A minibinder for the helical face of ComFB

The surface our binder covers is a mostly helical face of ComFB, the late competence development protein from Eubacteriales. It offers exposed hydrophobic side chains with polar and charged ones scattered among them, and the 94-residue binder lays two helices across it. All structures here are computed, and so is every verdict on whether a mutation helps, harms or spares binding; nothing is measured.

Here is the target: MLINMMEHYVDERLSELLKDYNCCKCEVCLEDMKAFSLNRLPPKYVSTVNGQVFTRIKQELESQPSVDLDVAVIQAIQHISAKPRHD

And here is the starting binder: AEEEREEAREEIKEFIEIIEEALEEAEKNQEQDEEILKKTIEKFIKQQKGKGNKEQRKKFVKLIIKSVKKTLKKIKETKKELYELIKELKKAIA

Predicted starting complex, target first:
Amino acid sequence: MLINMMEHYVDERLSELLKDYNCCKCEVCLEDMKAFSLNRLPPKYVSTVNGQVFTRIKQELESQPSVDLDVAVIQAIQHISAKPRHD
Amino acid sequence: AEEEREEAREEIKEFIEIIEEALEEAEKNQEQDEEILKKTIEKFIKQQKGKGNKEQRKKFVKLIIKSVKKTLKKIKETKKELYELIKELKKAIA
């Protein structure tokens, strides 16, 4: 099955980083944060289990991709939390 | 039973190869932590120019620095853990 691993990385990283942020974490804000992040990160499409393992290890061990993920997610939290779409 | 053990050995060998290949590629692409941190901060500051007030920009830069430093440290710890895992897996199939 074809999947974009970056969606999982963003979900995981949002979950980790949001623990340190005092902001709205409702479904609308989380989806906006995810969309903002994904639009600033390269997709990582894989179609096999071995491809998923290989891709995840590279993502977690390579400094620049890991830092790029951090920056994109932090910028997403900052951007969305400053202007929530809900009441 | 022997067939099941040999299939397990082959799966473990394949897993070791995937991990080793990913580690090798990650090490080839690794820049120095100081250079990555510096480049990240410089890029971020340029993107923030003229946005928001000075105090907000300062706070955000501090958050980026903290997060990036923690991530770079975790990468080093994870590499150590994967090398130990490979060692144990190779021992189990020896």
């Amino acid at each position: 099955m074809l999947i974009n691993m970056m969606e999982h990385y963003v979900d995981e990283r949002l979950s980790e980083l949001l623990k340190d942020y005092n902001c709205c974490k409702c479904e609308v804000c989380l989806e906006d944060m995810k969309a903002f992040s994904l639009n600033r990160l390269p997709p990582k499409y894989v179609s096999t289990v071995n491809g998923q393992v290989f891709t995840r290890i590279k993502q977690e061990l390579e400094s620049q991709p890991s830092v790029d993920l951090d920056v994109a997610v932090i910028q997403a939290i900052q951007h969305i939390s400053a202007k929530p779409r809900h009441d | 039973a022997e067939e099941e053990r040999e299939e397990a050995r082959e799966e473990i060998k394949e897993f070791i190869e995937i991990i080793e290949e990913a580690l090798e590629e990650a090490e080839k692409n690794q820049e120095q932590d100081e250079e990555i941190l510096k480049k990240t901060i410089e890029k971020f500051i340029k993107q923030q120019k003229g946005k928001g007030n000075k105090e907000q920009r300062k706070k955000f830069v501090k958050l980026i620095i903290k997060s990036v430093k923690k991530t770079l440290k975790k990468i080093k710890e994870t590499k150590k853990e994967l090398y130990e895992l490979i060692k144990e897996l190779k021992k189990a199939i020896a």

Each round mutates the binder and is compared with the baseline, the best design up to that point.

Round 1. We begin with I to T at position 64, in the second helix, and predicted binding improves. The isoleucine lies against target V71 and I74, while the smaller, more polar threonine keeps only I74. The contacts do not explain the gain, but T64 joins the baseline.

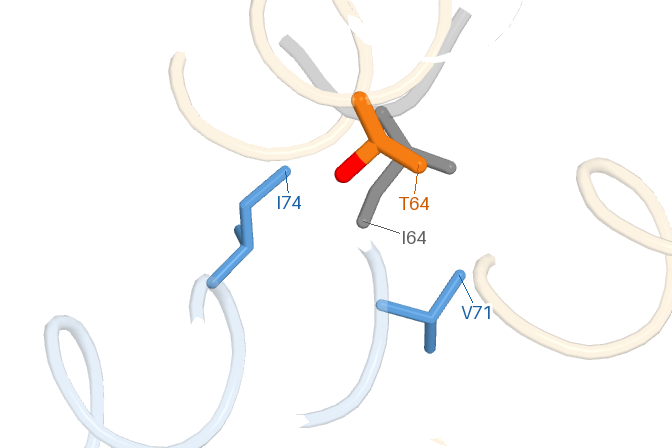
I to T at binder position 64 near target V71 and I74, with the old side chain gray, the new one orange and target residues blue. Throughout, dashed lines are the polar contacts of just the one model drawn; the description keeps to bonds found in a majority of the models.

Round 2. With F to H at position 15 and T to D at position 71, predicted binding suffers. The phenylalanine rests on target V53, whereas histidine finds no stable partner. T71 touches target S66 and hydrogen-bonds to D70; aspartate instead forms a salt bridge with R13 but brings its negative charge close to D70. Binder L72 also loses target V67. Repulsion or lost packing may outweigh the salt bridge, and the baseline stands.

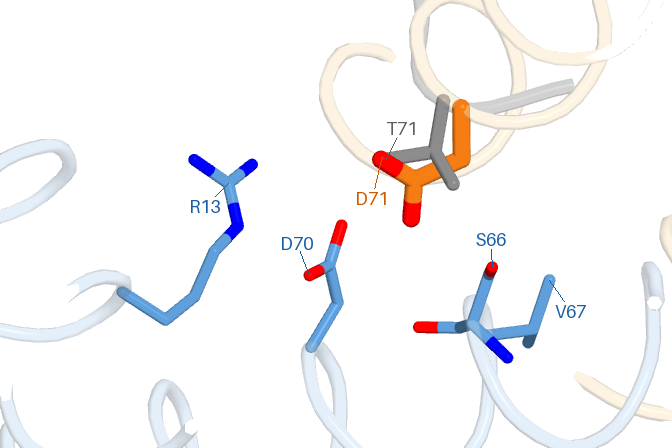
T to D at binder position 71, with target R13, S66, V67 and D70.

Round 3. F to Q at position 60, together with L to I at position 63, is a predicted loss for binding. The binder's ring spans target Y21, I74 and Q78, and glutamine retains only Q78. Residue 63 leaves target I74 and just grazes Y21. Thinner hydrophobic cover is a plausible cause, and neither mutation is kept.

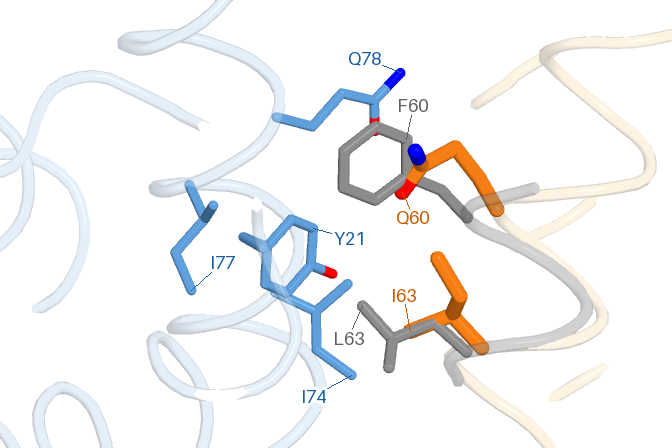
F to Q at binder position 60 and L to I at 63, with target Y21, I74, I77 and Q78.

Round 4. Next come F to I at position 44 and L to Q at position 63, and modelled binding holds. Residue 44 gives up target I74 and Q75 for a faint touch on V71, and residue 63 moves from I74 to Y21. New contacts may compensate, including a hydrogen bond from binder T71 to target R13. The baseline is unchanged.

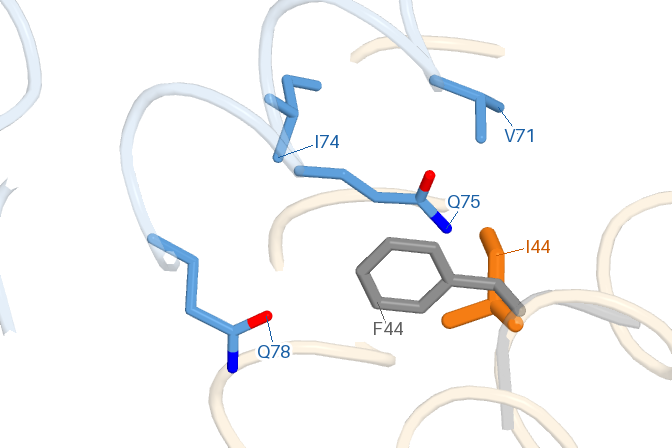
F to I at binder position 44, with target V71, I74, Q75 and Q78.

Round 5. As for A to S at position 26, predicted binding is essentially unaffected. Both small side chains sit against target L61, so the added hydroxyl seems tolerated without offering anything. Alanine stays.

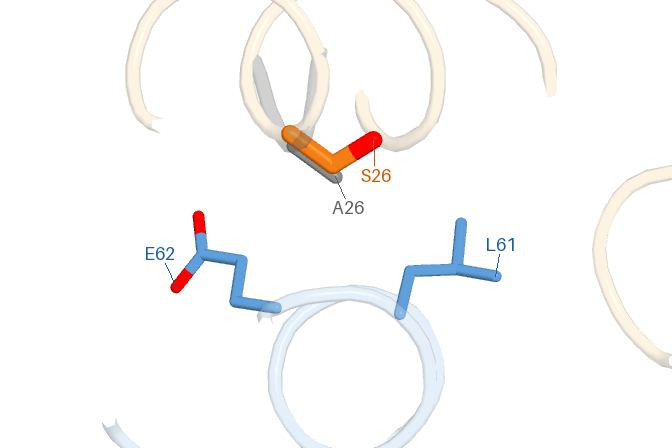
A to S at binder position 26, with target L61 and E62.

Round 6. I to W at position 75 is a large predicted loss. Isoleucine fits against target L61 and S63, but with tryptophan the binder cannot be placed with confidence. The bulky ring probably has no room here, though there is no reliable structure to confirm that. We keep isoleucine.

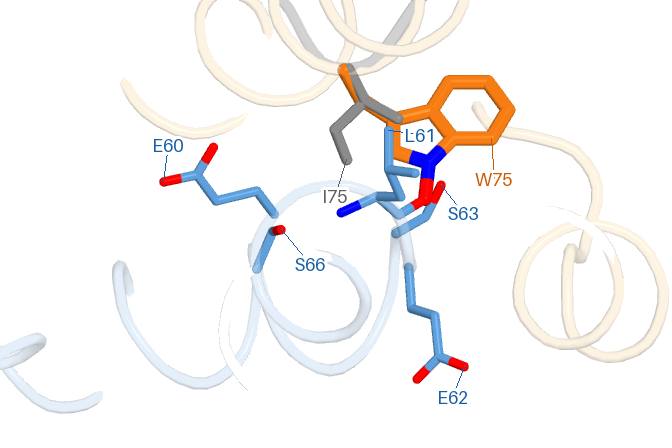
I to W at binder position 75, with target E60, L61, E62, S63 and S66.

Round 7. Now take I to H at position 18 and A to T at position 22, both in the first helix: predicted binding improves. Residue 18 narrows its reach from target N50, V53 and F54 to F54 alone, while residue 22 shifts from F54 and I57 to K58 and L61. Binder F15 and I19 settle onto F54, although binder E25 loses its salt bridge with K58. The helix may be seated better, but we cannot credit either mutation separately. Both enter the baseline.

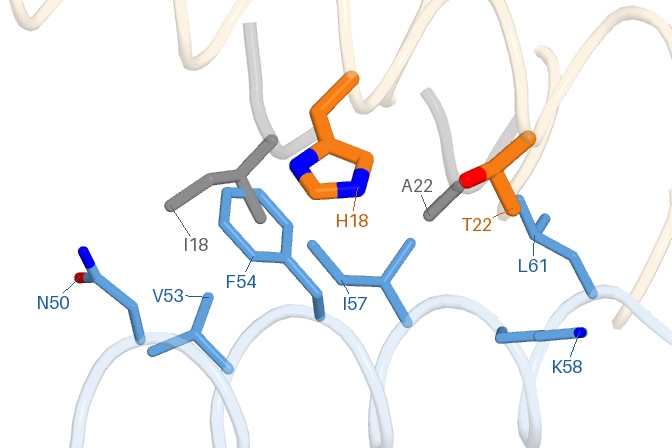
I to H at binder position 18 and A to T at 22, with target N50, V53, F54, I57, K58 and L61.

Round 8. Under I to L at position 19, F to M at position 60 and L to D at position 63, predicted binding suffers badly. Residue 19 loses target I57, residue 60 loses Y21, and residue 63 trades packing on I74 for a hydrogen bond to Y21. Binder F44 and T64 also lose I74. A charged group is probably poor compensation for uncovering that hydrophobic side chain, and the set is dropped.

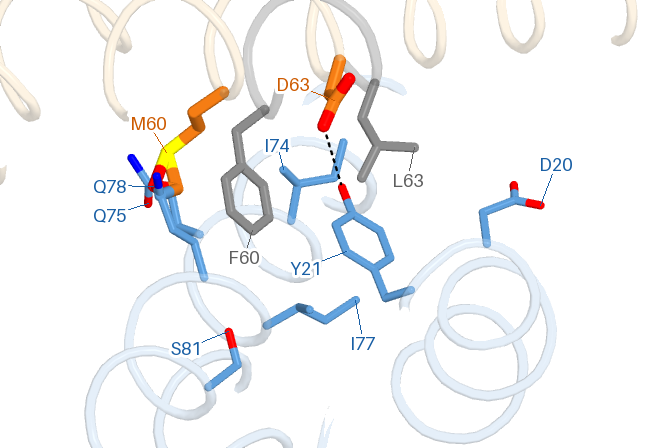
F to M at binder position 60 and L to D at 63, with target residues including Y21, I74, I77 and Q78.

Round 9. S to A at position 67 is neutral for predicted binding. Serine hydrogen-bonds to target R13 and D70, while alanine merely brushes them, along with L17 and I74. Those bonds may be worth little more than bonds to water. Serine remains in the baseline.

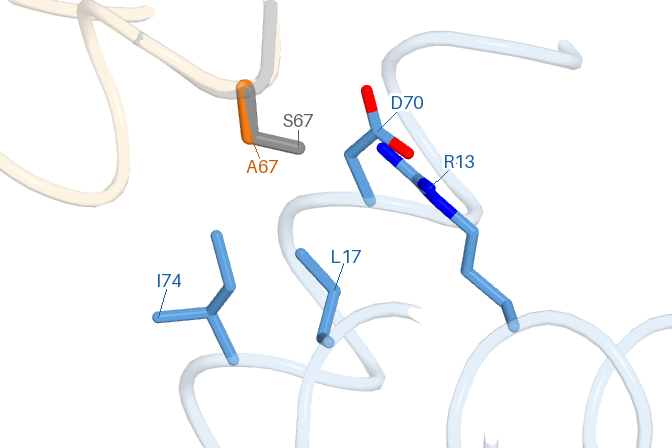
S to A at binder position 67, with target R13, L17, D70 and I74.

Round 10. Here we have T to S at position 40, Q to H at position 48 and K to I at position 59, and modelled binding worsens. Histidine preserves the hydrogen bond to target Q78 and adds packing on Q75 and Q78. However, residue 40 loosens its hold on target V67, residue 59 nearly leaves Y21, and binder T64 loses I74. The lost packing may dominate, and nothing carries forward.

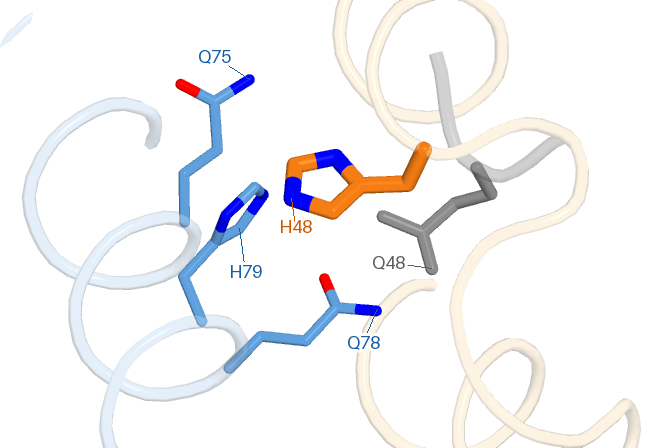
Q to H at binder position 48, with target Q75, Q78 and H79.

Round 11. For H to F at position 18, predicted binding is about the same. Phenylalanine extends the contact from target F54 to I57 and K58, but binder I19 loses F54 and I57, and binder A26 loses L61. Packing appears to be redistributed with no net gain, so histidine stays.

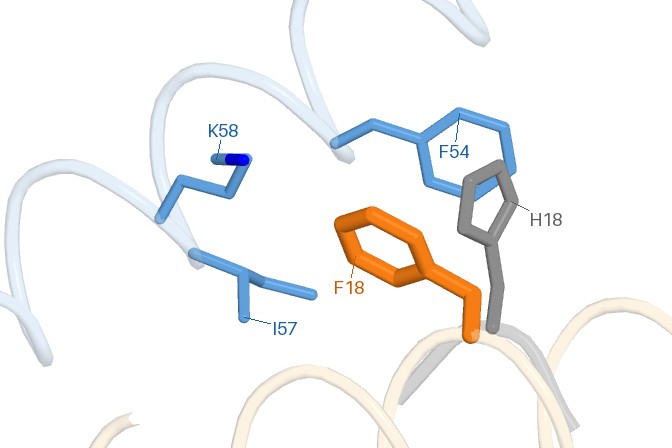
H to F at binder position 18, with target F54, I57 and K58.

Round 12. F to L at position 15, H to F at position 18 and T to L at position 64 are together predicted to be neutral. L15 keeps target F54, F18 adds I57, and L64 reaches V71 as well as I74. Against that, binder I19 loses F54, and binder A26 and K79 lose L61. The changes may cancel, and the baseline stands.

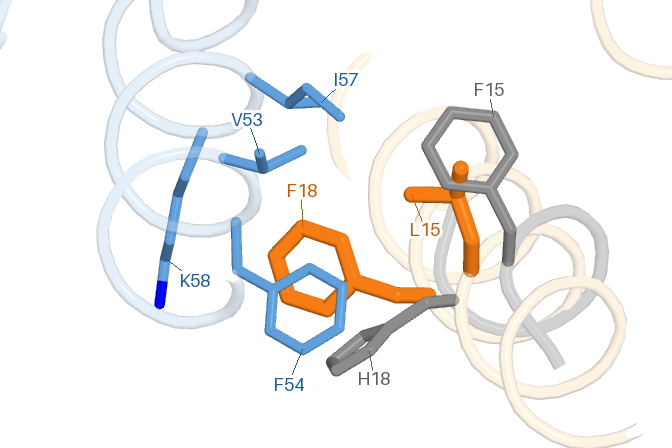
F to L at binder position 15 and H to F at 18, with target V53, F54, I57 and K58.

Round 13. We turn to I to M at position 36, Q to A at position 47 and I to V at position 75: predicted binding worsens. Methionine loses target V67, alanine cannot make the hydrogen bond to Q75, and the shorter valine keeps L61 but loses S63. Binder E25 regains its salt bridge with K58, apparently not enough to make up for this. All three are discarded.

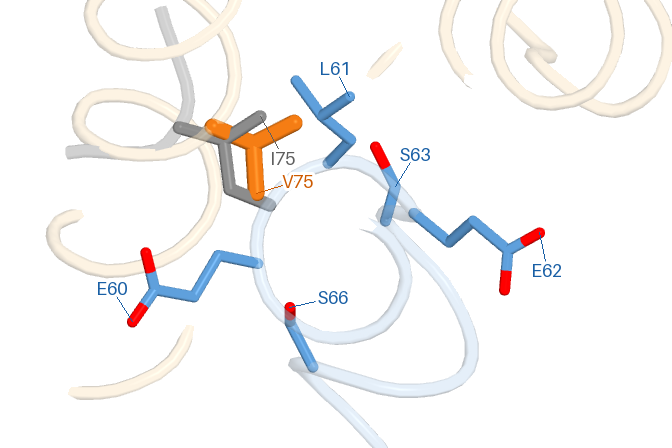
I to V at binder position 75, with target E60, L61, E62, S63 and S66.

Round 14. With T to Y at position 40, F to S at position 60 and L to W at position 82, predicted binding falls sharply. Y40 adds hydrogen bonds to target Q64 and D68, and W82 reaches I57 as well as L61. But S60 replaces the ring's packing on target Y21 and Q78 with a hydrogen bond to Q78, and binder F44, Q48 and K59 lose contacts too. Removing the ring is a suspect, though crowding by the larger residues is also possible. We keep the baseline.

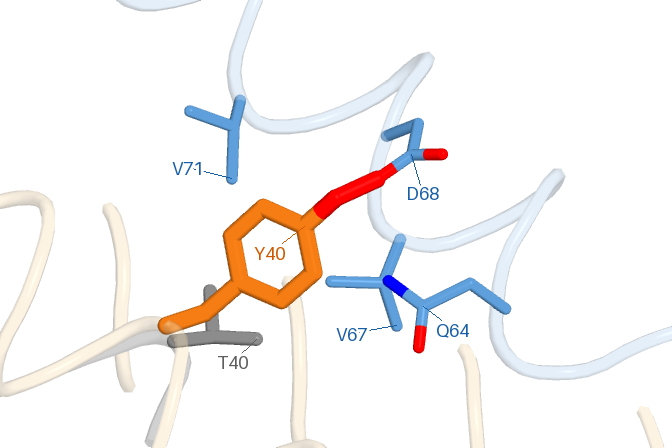
T to Y at binder position 40, with target Q64, V67, D68 and V71.

Round 15. D to N at position 33, paired with K to A at position 59, is neutral in the prediction. Asparagine preserves the hydrogen bond to target S63, suggesting that it needs no charge. Alanine loses the lysine's contact with target Y21 at no evident cost. Neither is adopted.

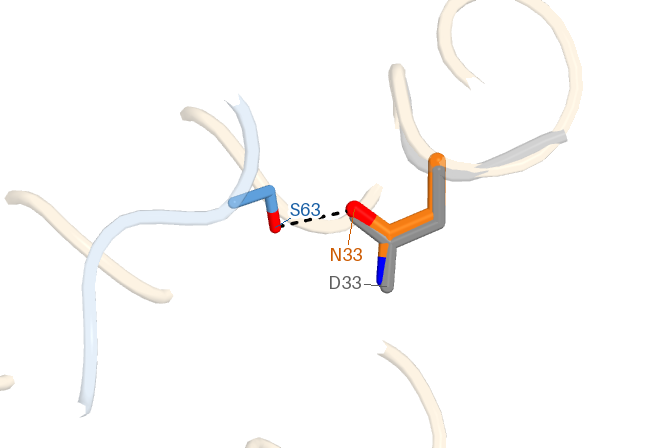
D to N at binder position 33, with target S63.

Round 16. Consider H to F at position 18, N to E at position 29 and L to Y at position 82: predicted binding improves. F18 again extends from target F54 to I57 and K58. Where N29 has no lasting contact in the baseline, the longer glutamate hydrogen-bonds to the backbone of target S63 and Q64. Y82 keeps L61, adds I57 and hydrogen-bonds to E60. Since F18 alone is neutral, the gain probably involves E29, Y82 or both. All three carry forward.

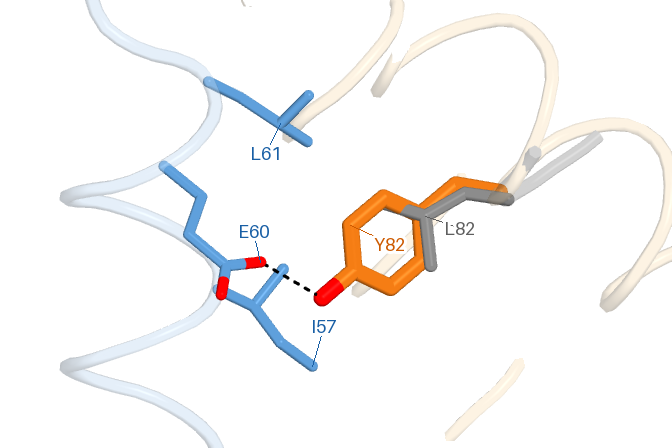
L to Y at binder position 82, with target I57, E60 and L61.

That design is the best overall. It differs from the start by F18, T22, E29, T64 and Y82, has a confidently modelled interface, and is predicted to bind far better.

Its sequence is: AEEEREEAREEIKEFIEFIEETLEEAEKEQEQDEEILKKTIEKFIKQQKGKGNKEQRKKFVKLTIKSVKKTLKKIKETKKEYYELIKELKKAIA

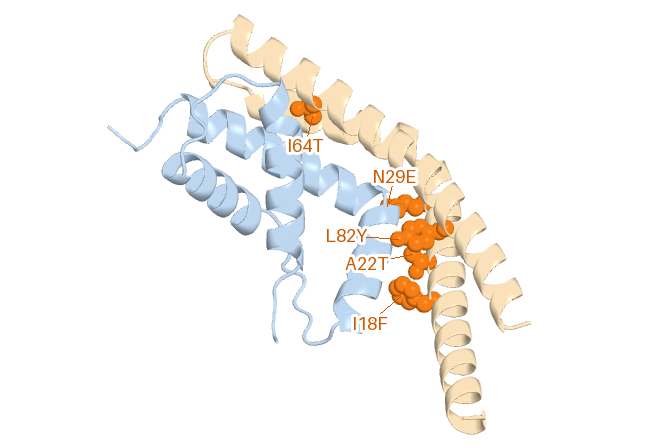
The final complex, with the target pale blue, the binder pale orange and side chains that differ from the start as orange spheres.

So what does this target want? The predictions favor hydrophobic cover over target F54, I57 and L61, supplied by binder F15, F18, L23, I75 and Y82, with small residues at 22 and 26. They favor keeping binder I36, T40, V68 and L72 against target V67, and keeping target I74 and Y21 covered, here by F44, F60, L63 and T64. Every variant lacking F60 fares worse, though each carries other mutations. Polar groups seem most useful when they add to packing, as binder E29 does at the target's S63 and Q64 backbone and Y82 does at E60. Binder positions 26, 33, 59 and 67 appear more forgiving.

The clearest thing to avoid is tryptophan at binder position 75. More tentatively, the predictions disfavor aspartate at binder position 71, beside target D70, and trading hydrophobic packing at binder positions 60 and 63 for hydrogen bonds.